The target is a YHS domain protein from the bacterium Anaerolineales, and the chain shown may be one domain of a longer protein. The YHS family takes its name from a short tyrosine-histidine-serine motif. The binder is a nanobody, a single antibody domain that usually meets its target through three loops, CDR1, CDR2 and CDR3. How each mutation affects binding is estimated here from modeled structures, and no experiment has yet tested it.

Target sequence: MSQLNLANNLAVHGYDVVAYFDNTPKVGDPVLSVEHGGAVYYFANADNKQRFEANPAQFVPAYGGWCAYAMSEGKQFDIDPRSFKIVNGRLHLFYDGVGGRTIDFWNESEVDRIKKAEAVWQNN

Starting binder: QVQLQESGGGLVQPGGSLRLSCAASGDVDSIFVMGWYRQSPGKQRELVATIFFPGRTYHVYSVKGRFTISRENAKNAWYLQMNSLKPEDTGVYYCHAFIVRRPASWGQGTQVTVSS

In silico complex, binder last:
Amino acid sequence: MSQLNLANNLAVHGYDVVAYFDNTPKVGDPVLSVEHGGAVYYFANADNKQRFEANPAQFVPAYGGWCAYAMSEGKQFDIDPRSFKIVNGRLHLFYDGVGGRTIDFWNESEVDRIKKAEAVWQNN
Amino acid sequence: QVQLQESGGGLVQPGGSLRLSCAASGDVDSIFVMGWYRQSPGKQRELVATIFFPGRTYHVYSVKGRFTISRENAKNAWYLQMNSLKPEDTGVYYCHAFIVRRPASWGQGTQVTVSS
Repeated sequence: MSQLNLANNLAVHGYDVVAYFDNTPKVGDPVLSVEHGGAVYYFANADNKQRFEANPAQFVPAYGGWCAYAMSEGKQFDIDPRSFKIVNGRLHLFYDGVGGRTIDFWNESEVDRIKKAEAVWQNN
Repeated sequence: QVQLQESGGGLVQPGGSLRLSCAASGDVDSIFVMGWYRQSPGKQRELVATIFFPGRTYHVYSVKGRFTISRENAKNAWYLQMNSLKPEDTGVYYCHAFIVRRPASWGQGTQVTVSS
């Protein structure tokens, strides 16, 4: 069973996973929540909550919400919810902190990184 | 938990070299990013260098070209090679492991003193 990146069952540090597809990360409201796949998701507004409910698979983050670069190296590591990229229609999240931004490392060789991360995630 | 122990500090003259070591034990497979920090007297602790698994490194400007962070996979050990040392490099050096959703541990530190 794949392990998700959750804090007290909360996904993505409480950011609205739908909002990323409008290219604007937004903090979700705890009163607008959905439980899906063992995770709790918060939404910034009722419309986004409804969009998620209609098709959760479209909006859940890739690789369980772990850093995509770290996943490509076989590691599970937390992310900065403001560091993101939509890749092949899926939300990808990245570490952004002390020493660097893993989205930059990812972008240097994205095609190969996707292949590696997919392989690691499928073998969980 | 990850436990960290620094070693290799000492007194050295300007222009000299030292190699600091950081030994990690416990849940070492959870480590993705390691860093070296230093704290000079009367100043805040500051980042010196980081290393991301499997080997990408970053060095702050003031030490770039003089210091090198590295790791030895087989020993769960990380190093800071410090060359061309200057008096302003004097301070206590700490290693720090970045761990998912838990407070990171710091070692006790190792003193580096650069003085003629």

Both chains are numbered sequentially as shown, so the nanobody numbers follow no antibody scheme. The target's site mixes helix and loop. Its nonpolar and aromatic surface includes Y69, F77, Y95, V98 and F105, while K75, E73, D78, E108 and R113 supply charge. In the starting model, the binder's F32 (CDR1) and F52 (CDR2) lie against the aromatic part. Its R56 (CDR2) forms a salt bridge with the target's E108, and its R101 (CDR3) forms one with D78. Its V100 (CDR3) rests on W66 and F77. This design is the first current lead.

What happens when the binder's D29 in CDR1 and Y58 in CDR2 change together, as D29T + Y58K?

Computed binding goes down sharply, and the current lead stays. Before the change, the backbone of D29 hydrogen-bonds to the target's K75, and Y58 sits against G99. Afterward the model settles on no binding arrangement it trusts, so new contacts cannot be read. Losing a negative charge near the positive K75 may contribute, but the two mutations are not separated.

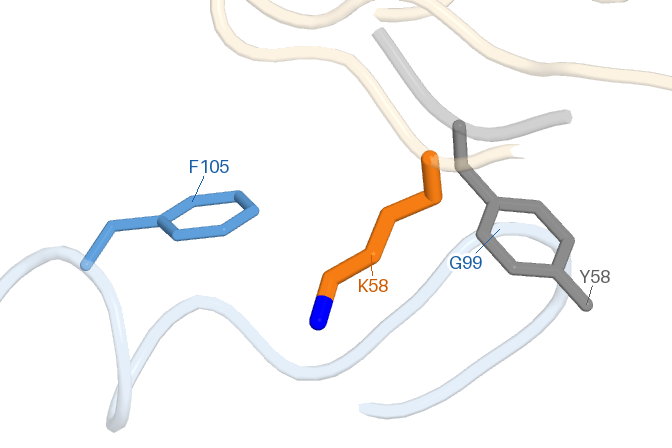
Y58K, with the old side chain in gray, the new one in orange and the target's G99 and F105 in blue. Only one of the repeated predictions is pictured each time, with dashes for its possible hydrogen bonds; the text follows the consensus of the predictions, so the two can differ.

V33 in CDR1 only grazes the target's V98, while R101 in CDR3 reaches N5, L6, A7 and D78. What does V33A + R101Q do?

Predicted affinity is essentially unchanged, so the current lead stays. Neither A33 nor Q101 keeps a steady contact, and the salt bridge to D78 is gone. Elsewhere, the side chain of T50 gains a hydrogen bond to the backbone of G99, and the backbone of F53 gains one to Y69. These new bonds may offset the loss.

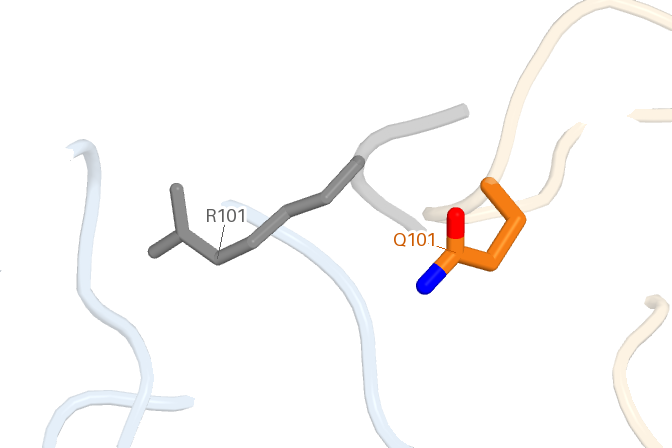
R101Q, with the old binder laid onto the new pose and no target residue close enough to be drawn.

V100, in CDR3, rests its small nonpolar side chain on the target's W66 and F77. What follows from V100N?

The mutation is predicted to improve binding, and N100 joins the current lead. Its side chain hydrogen-bonds to the backbone of Q76 and D78 while still touching F77, though contact with W66 goes. R56 also gains a hydrogen bond to Y69. A polar amide probably suits this exposed stretch of target backbone better than valine, which cannot hydrogen-bond through its side chain.

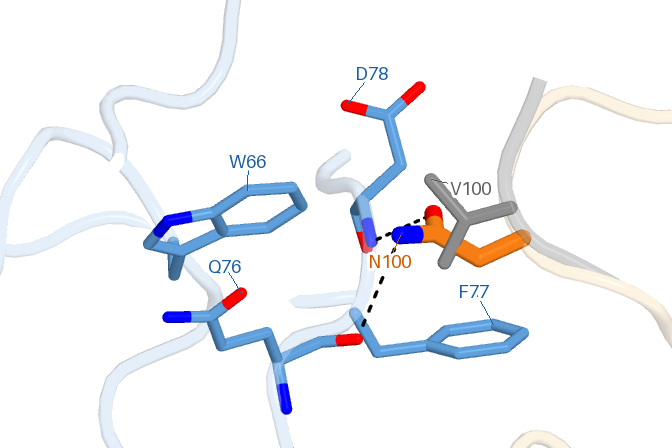
V100N beside the target's W66, Q76, F77 and D78.

F52, in CDR2, lies among Y95, G99, G100, T102 and F105, and its neighbor F53 touches E73 and K75. I31, in CDR1, only brushes K75. What does I31F + F52H + F53Y do?

Computed binding goes down, and the current lead stays. H52 keeps Y95 and F105 and hydrogen-bonds to the backbone of G99, but leaves G100 and T102. Y53 keeps K75 and loses E73, while F31 touches no more than I31 did. R56 also loses its hydrogen bond to Y69. The more polar histidine may suit this largely nonpolar patch poorly, though the trial cannot isolate it.

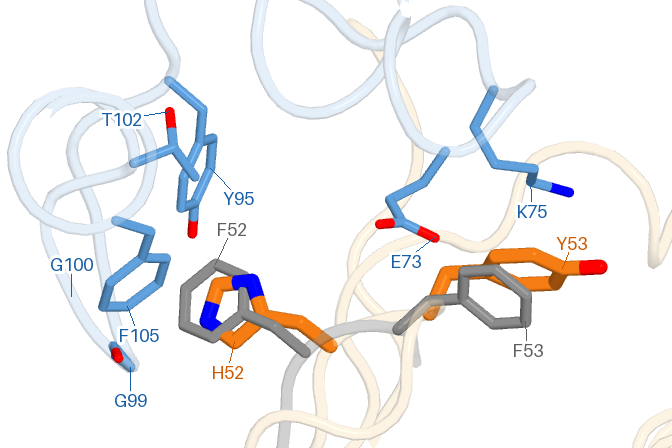
F52H and F53Y with the target's E73, K75, Y95, G99, G100, T102 and F105.

Suppose the same CDR2 position changes alone, to a smaller side chain that is still nonpolar: F52L. What then?

Predicted affinity rises, and L52 is carried forward. Leucine still touches Y95, G99, T102 and F105, trading G100 for Y69. F32 and V33 both gain contact with Y95. There are losses too: R56 gives up its hydrogen bond to Y69, Y58 leaves G99, and N100 drops its bond to the backbone of Q76. Leucine's size may simply fit this patch better than a bulky ring.

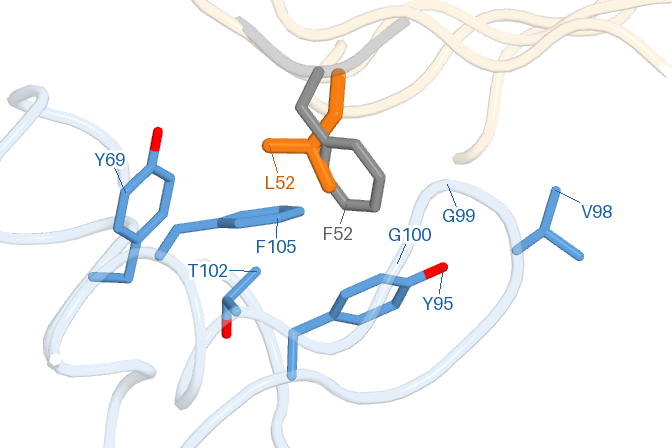
F52L with the target's Y69, Y95, V98, G99, G100, T102 and F105.

Can that side chain be trimmed further, with L52A?

This mutation is predicted to impair binding severely, so L52 stays in the current lead. Leucine had touched Y69, Y95, G99, T102 and F105; with alanine, the model no longer finds a binding arrangement it can stand behind. Since this is a single change, the drop belongs to it. Alanine is probably too small to cover the nonpolar surface that leucine covers.

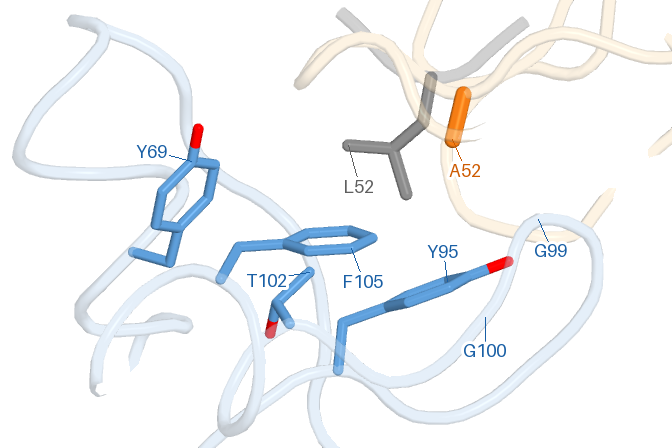
L52A with the target's Y69, Y95, G99, G100, T102 and F105.

The next trial touches all three loops: F32L in CDR1, T50Y in CDR2 and R101H in CDR3. What does F32L + T50Y + R101H do?

Computed binding falls a long way, and the current lead stays. L32 keeps F77 and Y95 but gives up Y69, A70, K75 and T102. Y50 presses more firmly on V98 and G99 than T50 did. H101 keeps its hydrogen bond to N5 and touches D78, without the salt bridge. D29 also loses its backbone bond to K75. The contacts do not show which mutation matters most.

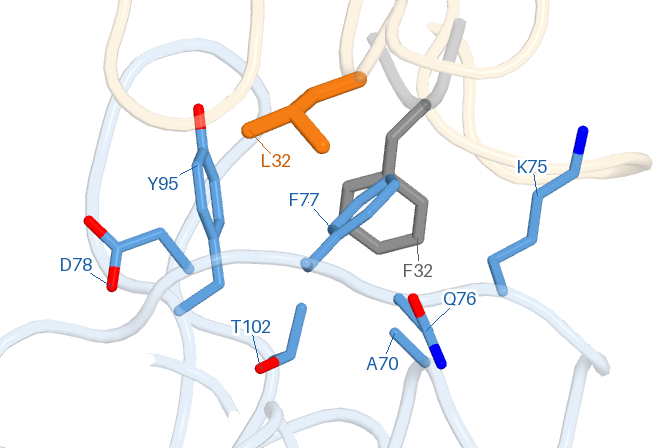
F32L with the target's A70, K75, Q76, F77, D78, Y95 and T102.

R101 bonds to the target's N5, touches A7 and pairs its positive charge with D78. What does R101I do on its own?

Predicted affinity falls, and the arginine stays in the current lead. I101 makes no steady contact with the target, and V33 loses its touch on Y95. Isoleucine has neither charge nor polarity to offer near N5 and D78, which is a plausible reason for the decline.

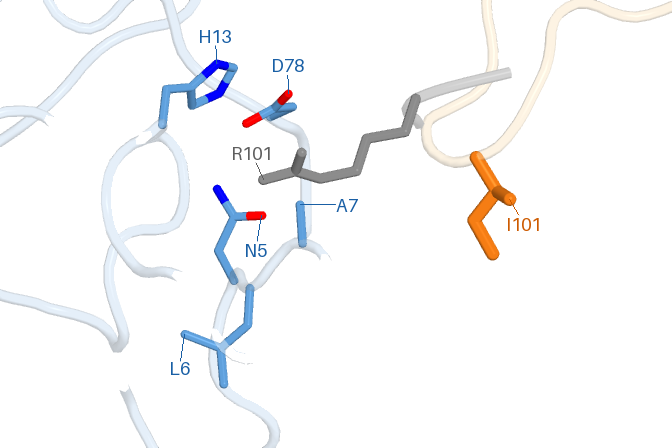
R101I with the target's N5, L6, A7, H13 and D78.

What if CDR1 takes F32I and V33T while CDR2 goes back to its earlier phenylalanine, giving F32I + V33T + L52F?

The combination is predicted to impair binding strongly, and the current lead stays. I32 keeps F77 and Y95 but loses the rest of F32's contacts. T33 leaves Y95 for V98, and its side chain hydrogen-bonds to V98's backbone. F52 no longer touches Y69. Restoring the larger ring at 52 may explain part of the fall, since F52L helped earlier, but the remainder cannot be assigned.

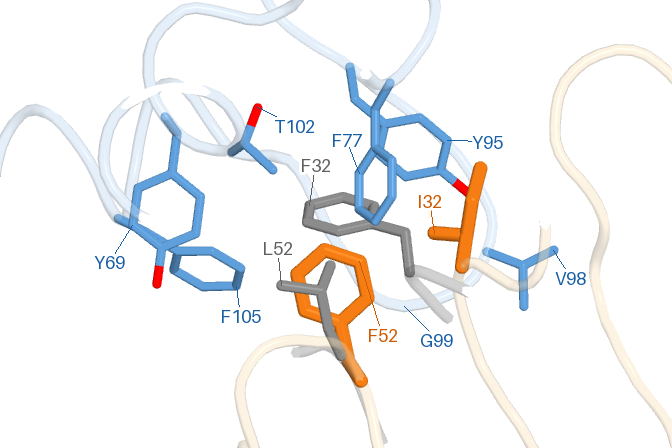
F32I and L52F with the target's Y69, F77, Y95, V98, G99, T102 and F105.

V33 touches the target's Y95, and P54, in CDR2, touches E73. What does V33A + P54D do?

Computed binding goes down, and the current lead stays. A33 merely skims V98 and loses Y95. D54 leaves E73 but hydrogen-bonds to Y69 and rests on it. F53 gains Y69, A70 and F77, whereas F32 loses Y69 and A70, and D29 loses its bond to K75. The smaller alanine's weaker contact is one possible cost, but this pair alone cannot prove it.

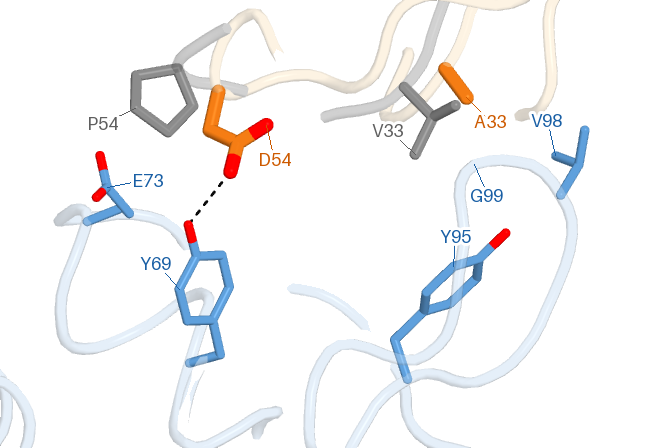
V33A and P54D with the target's Y69, E73, Y95, V98 and G99.

How does the interface take a polar side chain at 52 along with two changes in CDR3, as L52N + F98Y + I99M?

Predicted affinity drops heavily, and the current lead stays. Before, L52 covers the aromatic patch, F98 touches V98 and I99 only skims F77. Afterward no trustworthy arrangement emerges for any of the three. Asparagine's polar amide is a likely poor match for the nonpolar surface under L52, though the CDR3 changes may add to the damage.

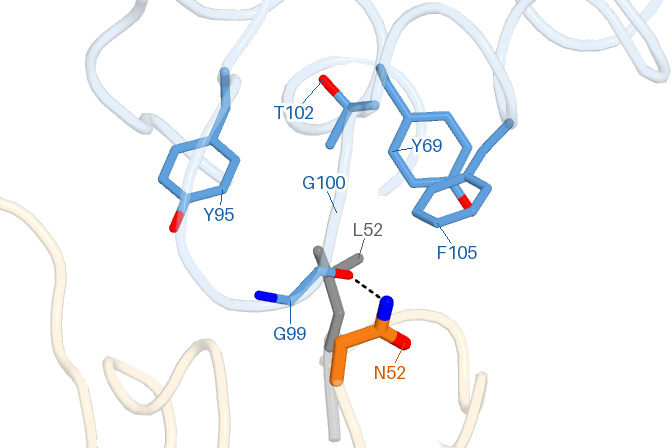
L52N with the target's Y69, Y95, G99, G100, T102 and F105.

R56, in CDR2, touches F105 and forms a salt bridge with E108, with the like-charged R113 nearby. What does F32L + R56V + N100Y do?

It is predicted to impair binding greatly, and the current lead stays. The model offers no dependable pose, so the new side chains' contacts are unknown. Valine cannot replace arginine's charge opposite E108, which may be one cost. Both F32 and N100 also had several contacts to lose, and nothing here ranks the three mutations.

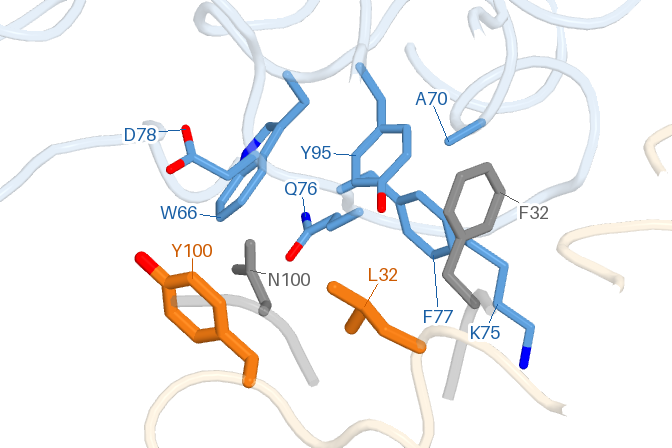
F32L and N100Y with the target's W66, A70, K75, Q76, F77, D78 and Y95.

P54D has so far appeared only alongside V33A. What does P54D do alone?

Computed binding holds about level, so the current lead keeps its proline. D54 again hydrogen-bonds to Y69 and rests on it, leaving E73. V33 gains V98, F53 gains Y69, and R56 regains a hydrogen bond to Y69, while F32 loses Y69, K75 and T102. Gains and losses may roughly cancel. The comparison suggests that the earlier decline came from V33A, or from the pairing, rather than from D54 itself.

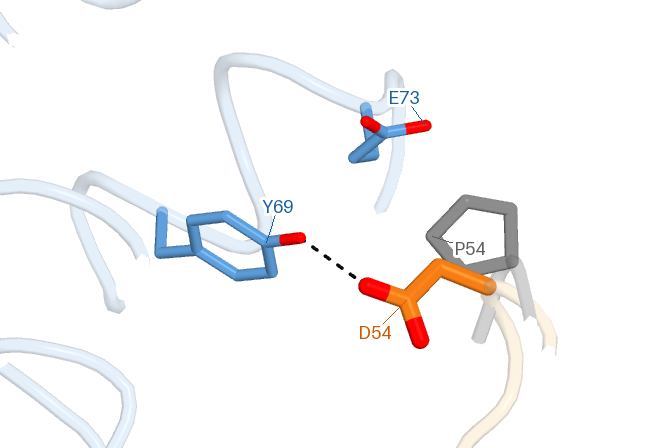
P54D with the target's Y69 and E73.

Two CDR3 residues shrink together in the next trial, F98 to leucine and R101 to threonine. What does F98L + R101T do?

Predicted affinity barely moves, and the current lead stays. L98 swaps V98 for F77, and V33 gains V98. T101 finds no steady contact, so the bond to N5 and the salt bridge to D78 both disappear, and F32 leaves K75. Threonine is at least polar, unlike isoleucine, which may make it easier to tolerate here, but L98 could also be compensating.

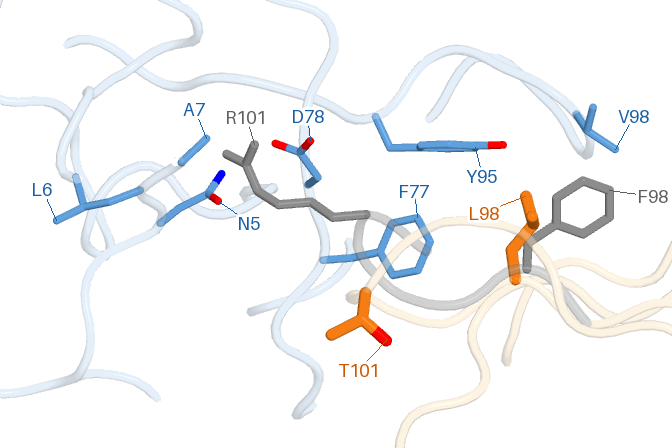
F98L and R101T with the target's N5, L6, A7, F77, D78, Y95 and V98.

Now P54D returns with two CDR1 changes, one of them at M34, which has no steady target contact. What does F32I + M34I + P54D do?

The trio is predicted to improve binding, and all three mutations enter the current lead. I32 keeps F77 and Y95 but gives up Y69, A70, K75 and T102. D54 hydrogen-bonds to Y69 and touches both Y69 and E73, while F53 gains Y69 and A70. I34 still makes no steady contact. As P54D alone changes little, the gain seems to need F32I, M34I or the combination. The smaller I32 may leave more of the surface to F53.

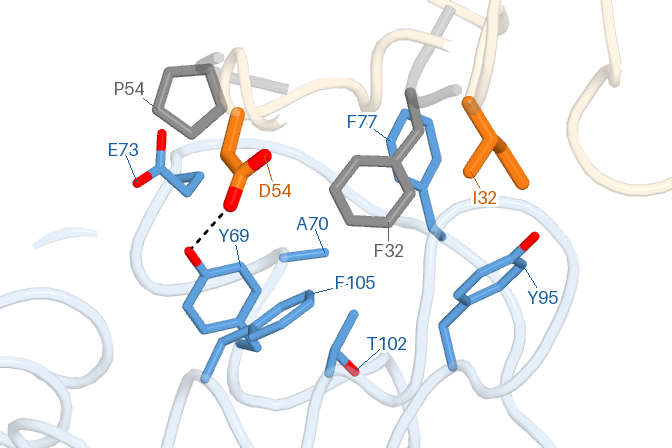
F32I and P54D with the target's Y69, A70, E73, F77, Y95, T102 and F105.

In this lead, V33 rests on V98 and F98 has no steady target contact. What does V33A + F98A do?

Computed binding goes up, and both alanines are carried forward. A33 keeps its contact with V98, and A98 lightly touches Y95 and V98. F53 gains K75 but leaves T102, and R56 regains a hydrogen bond to Y69. D54 now sits near E73, another negative charge, which is a possible drawback. Trimming F98 should cost little because it was not engaged, but the contacts do not fully explain the gain or divide it between the two.

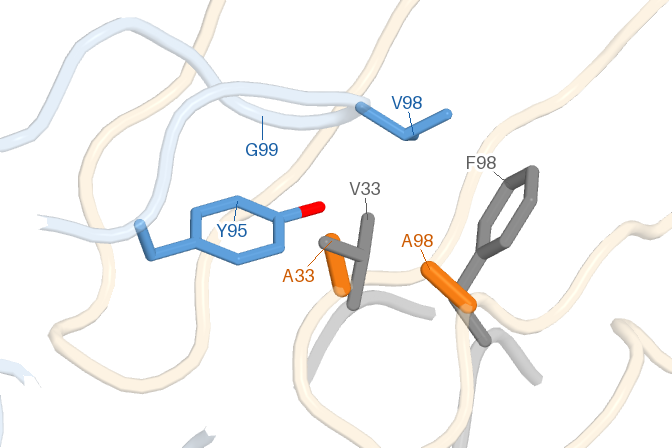
V33A and F98A with the target's Y95, V98 and G99.

N100 hydrogen-bonds through its side chain to the backbone of Q76 and D78, and touches F77. Does a large aromatic ring serve as well there, with N100W?

Predicted affinity falls steeply, and N100 stays in the current lead. W100 lies against W66, F77 and D78 but loses both hydrogen bonds. A98 settles more firmly on V98, while R101 leaves W66. Extra aromatic contact apparently does not make up for the missing amide, and tryptophan's bulk may also be a problem.

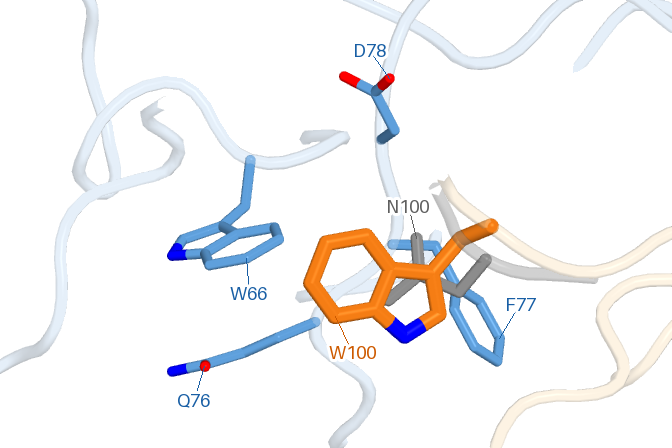
N100W with the target's W66, Q76, F77 and D78.

What if CDR1 takes S30L and I32Y while position 100 receives a different ring, giving S30L + I32Y + N100F?

This combination is predicted to impair binding badly, and the current lead stands. S30 had only grazed F77, I32 had touched F77 and Y95, and N100 had held its two backbone bonds. The model yields no pose worth trusting afterward. Phenylalanine cannot make N100's side-chain hydrogen bonds, a likely contributor, but the CDR1 changes may matter too.

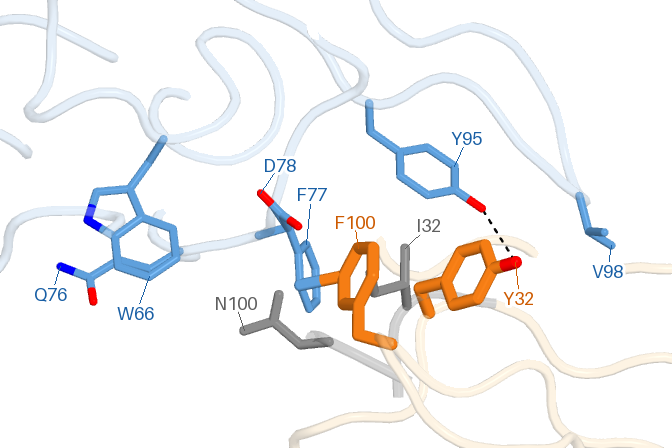
I32Y and N100F with the target's W66, Q76, F77, D78, Y95 and V98.

The best design overall is therefore the lead reached with V33A + F98A. It also carries V100N, F52L, F32I, M34I and P54D, and its computed binding is far stronger than that of the starting design.

Best design: QVQLQESGGGLVQPGGSLRLSCAASGDVDSIIAIGWYRQSPGKQRELVATILFDGRTYHVYSVKGRFTISRENAKNAWYLQMNSLKPEDTGVYYCHAAINRRPASWGQGTQVTVSS

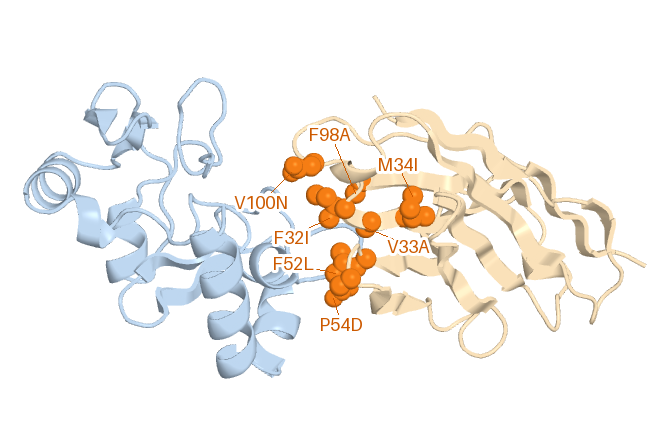
The whole final complex, with the target in pale blue, the binder in pale orange and the side chains that differ from the start as orange spheres.

What does this target want from a binder? The clearest preferences are at two positions. At 52, facing G99 and F105, the predictions favor leucine: medium-sized and nonpolar. Phenylalanine is less favorable, alanine is far worse, and the polar histidine and asparagine appear only in losing combinations. At 100, they favor asparagine, whose side chain bonds to the backbone of Q76 and D78 while touching F77. Tryptophan alone is strongly disfavored, and tyrosine and phenylalanine fare badly in company.

Around these, I32 covers F77 and Y95 without an aromatic ring, though its benefit is never isolated. F53 spans Y69, A70, E73, K75 and F77, so a broad nonpolar side chain looks worth keeping; its only replacement, tyrosine, came in a losing trio. R56 offers a positive charge to E108 and a hydrogen bond to Y69, and its only replacement, valine, also came in a losing trio.

Other positions call for more caution. D54 bonds to Y69 but is roughly neutral alone, and it sits near the like-charged E73. Alanine at 33 gives mixed results that depend on its surroundings, while a small residue at 98 is acceptable in the best design. R101 reaches L6, W66 and D78; polar glutamine and threonine hold level in pairs, whereas isoleucine alone is predicted to impair binding. Overall, the predictions favor a fitted nonpolar side chain at 52 and a compact, hydrogen-bonding one at 100, and they advise against bulky rings at 100 and against small or polar side chains at 52.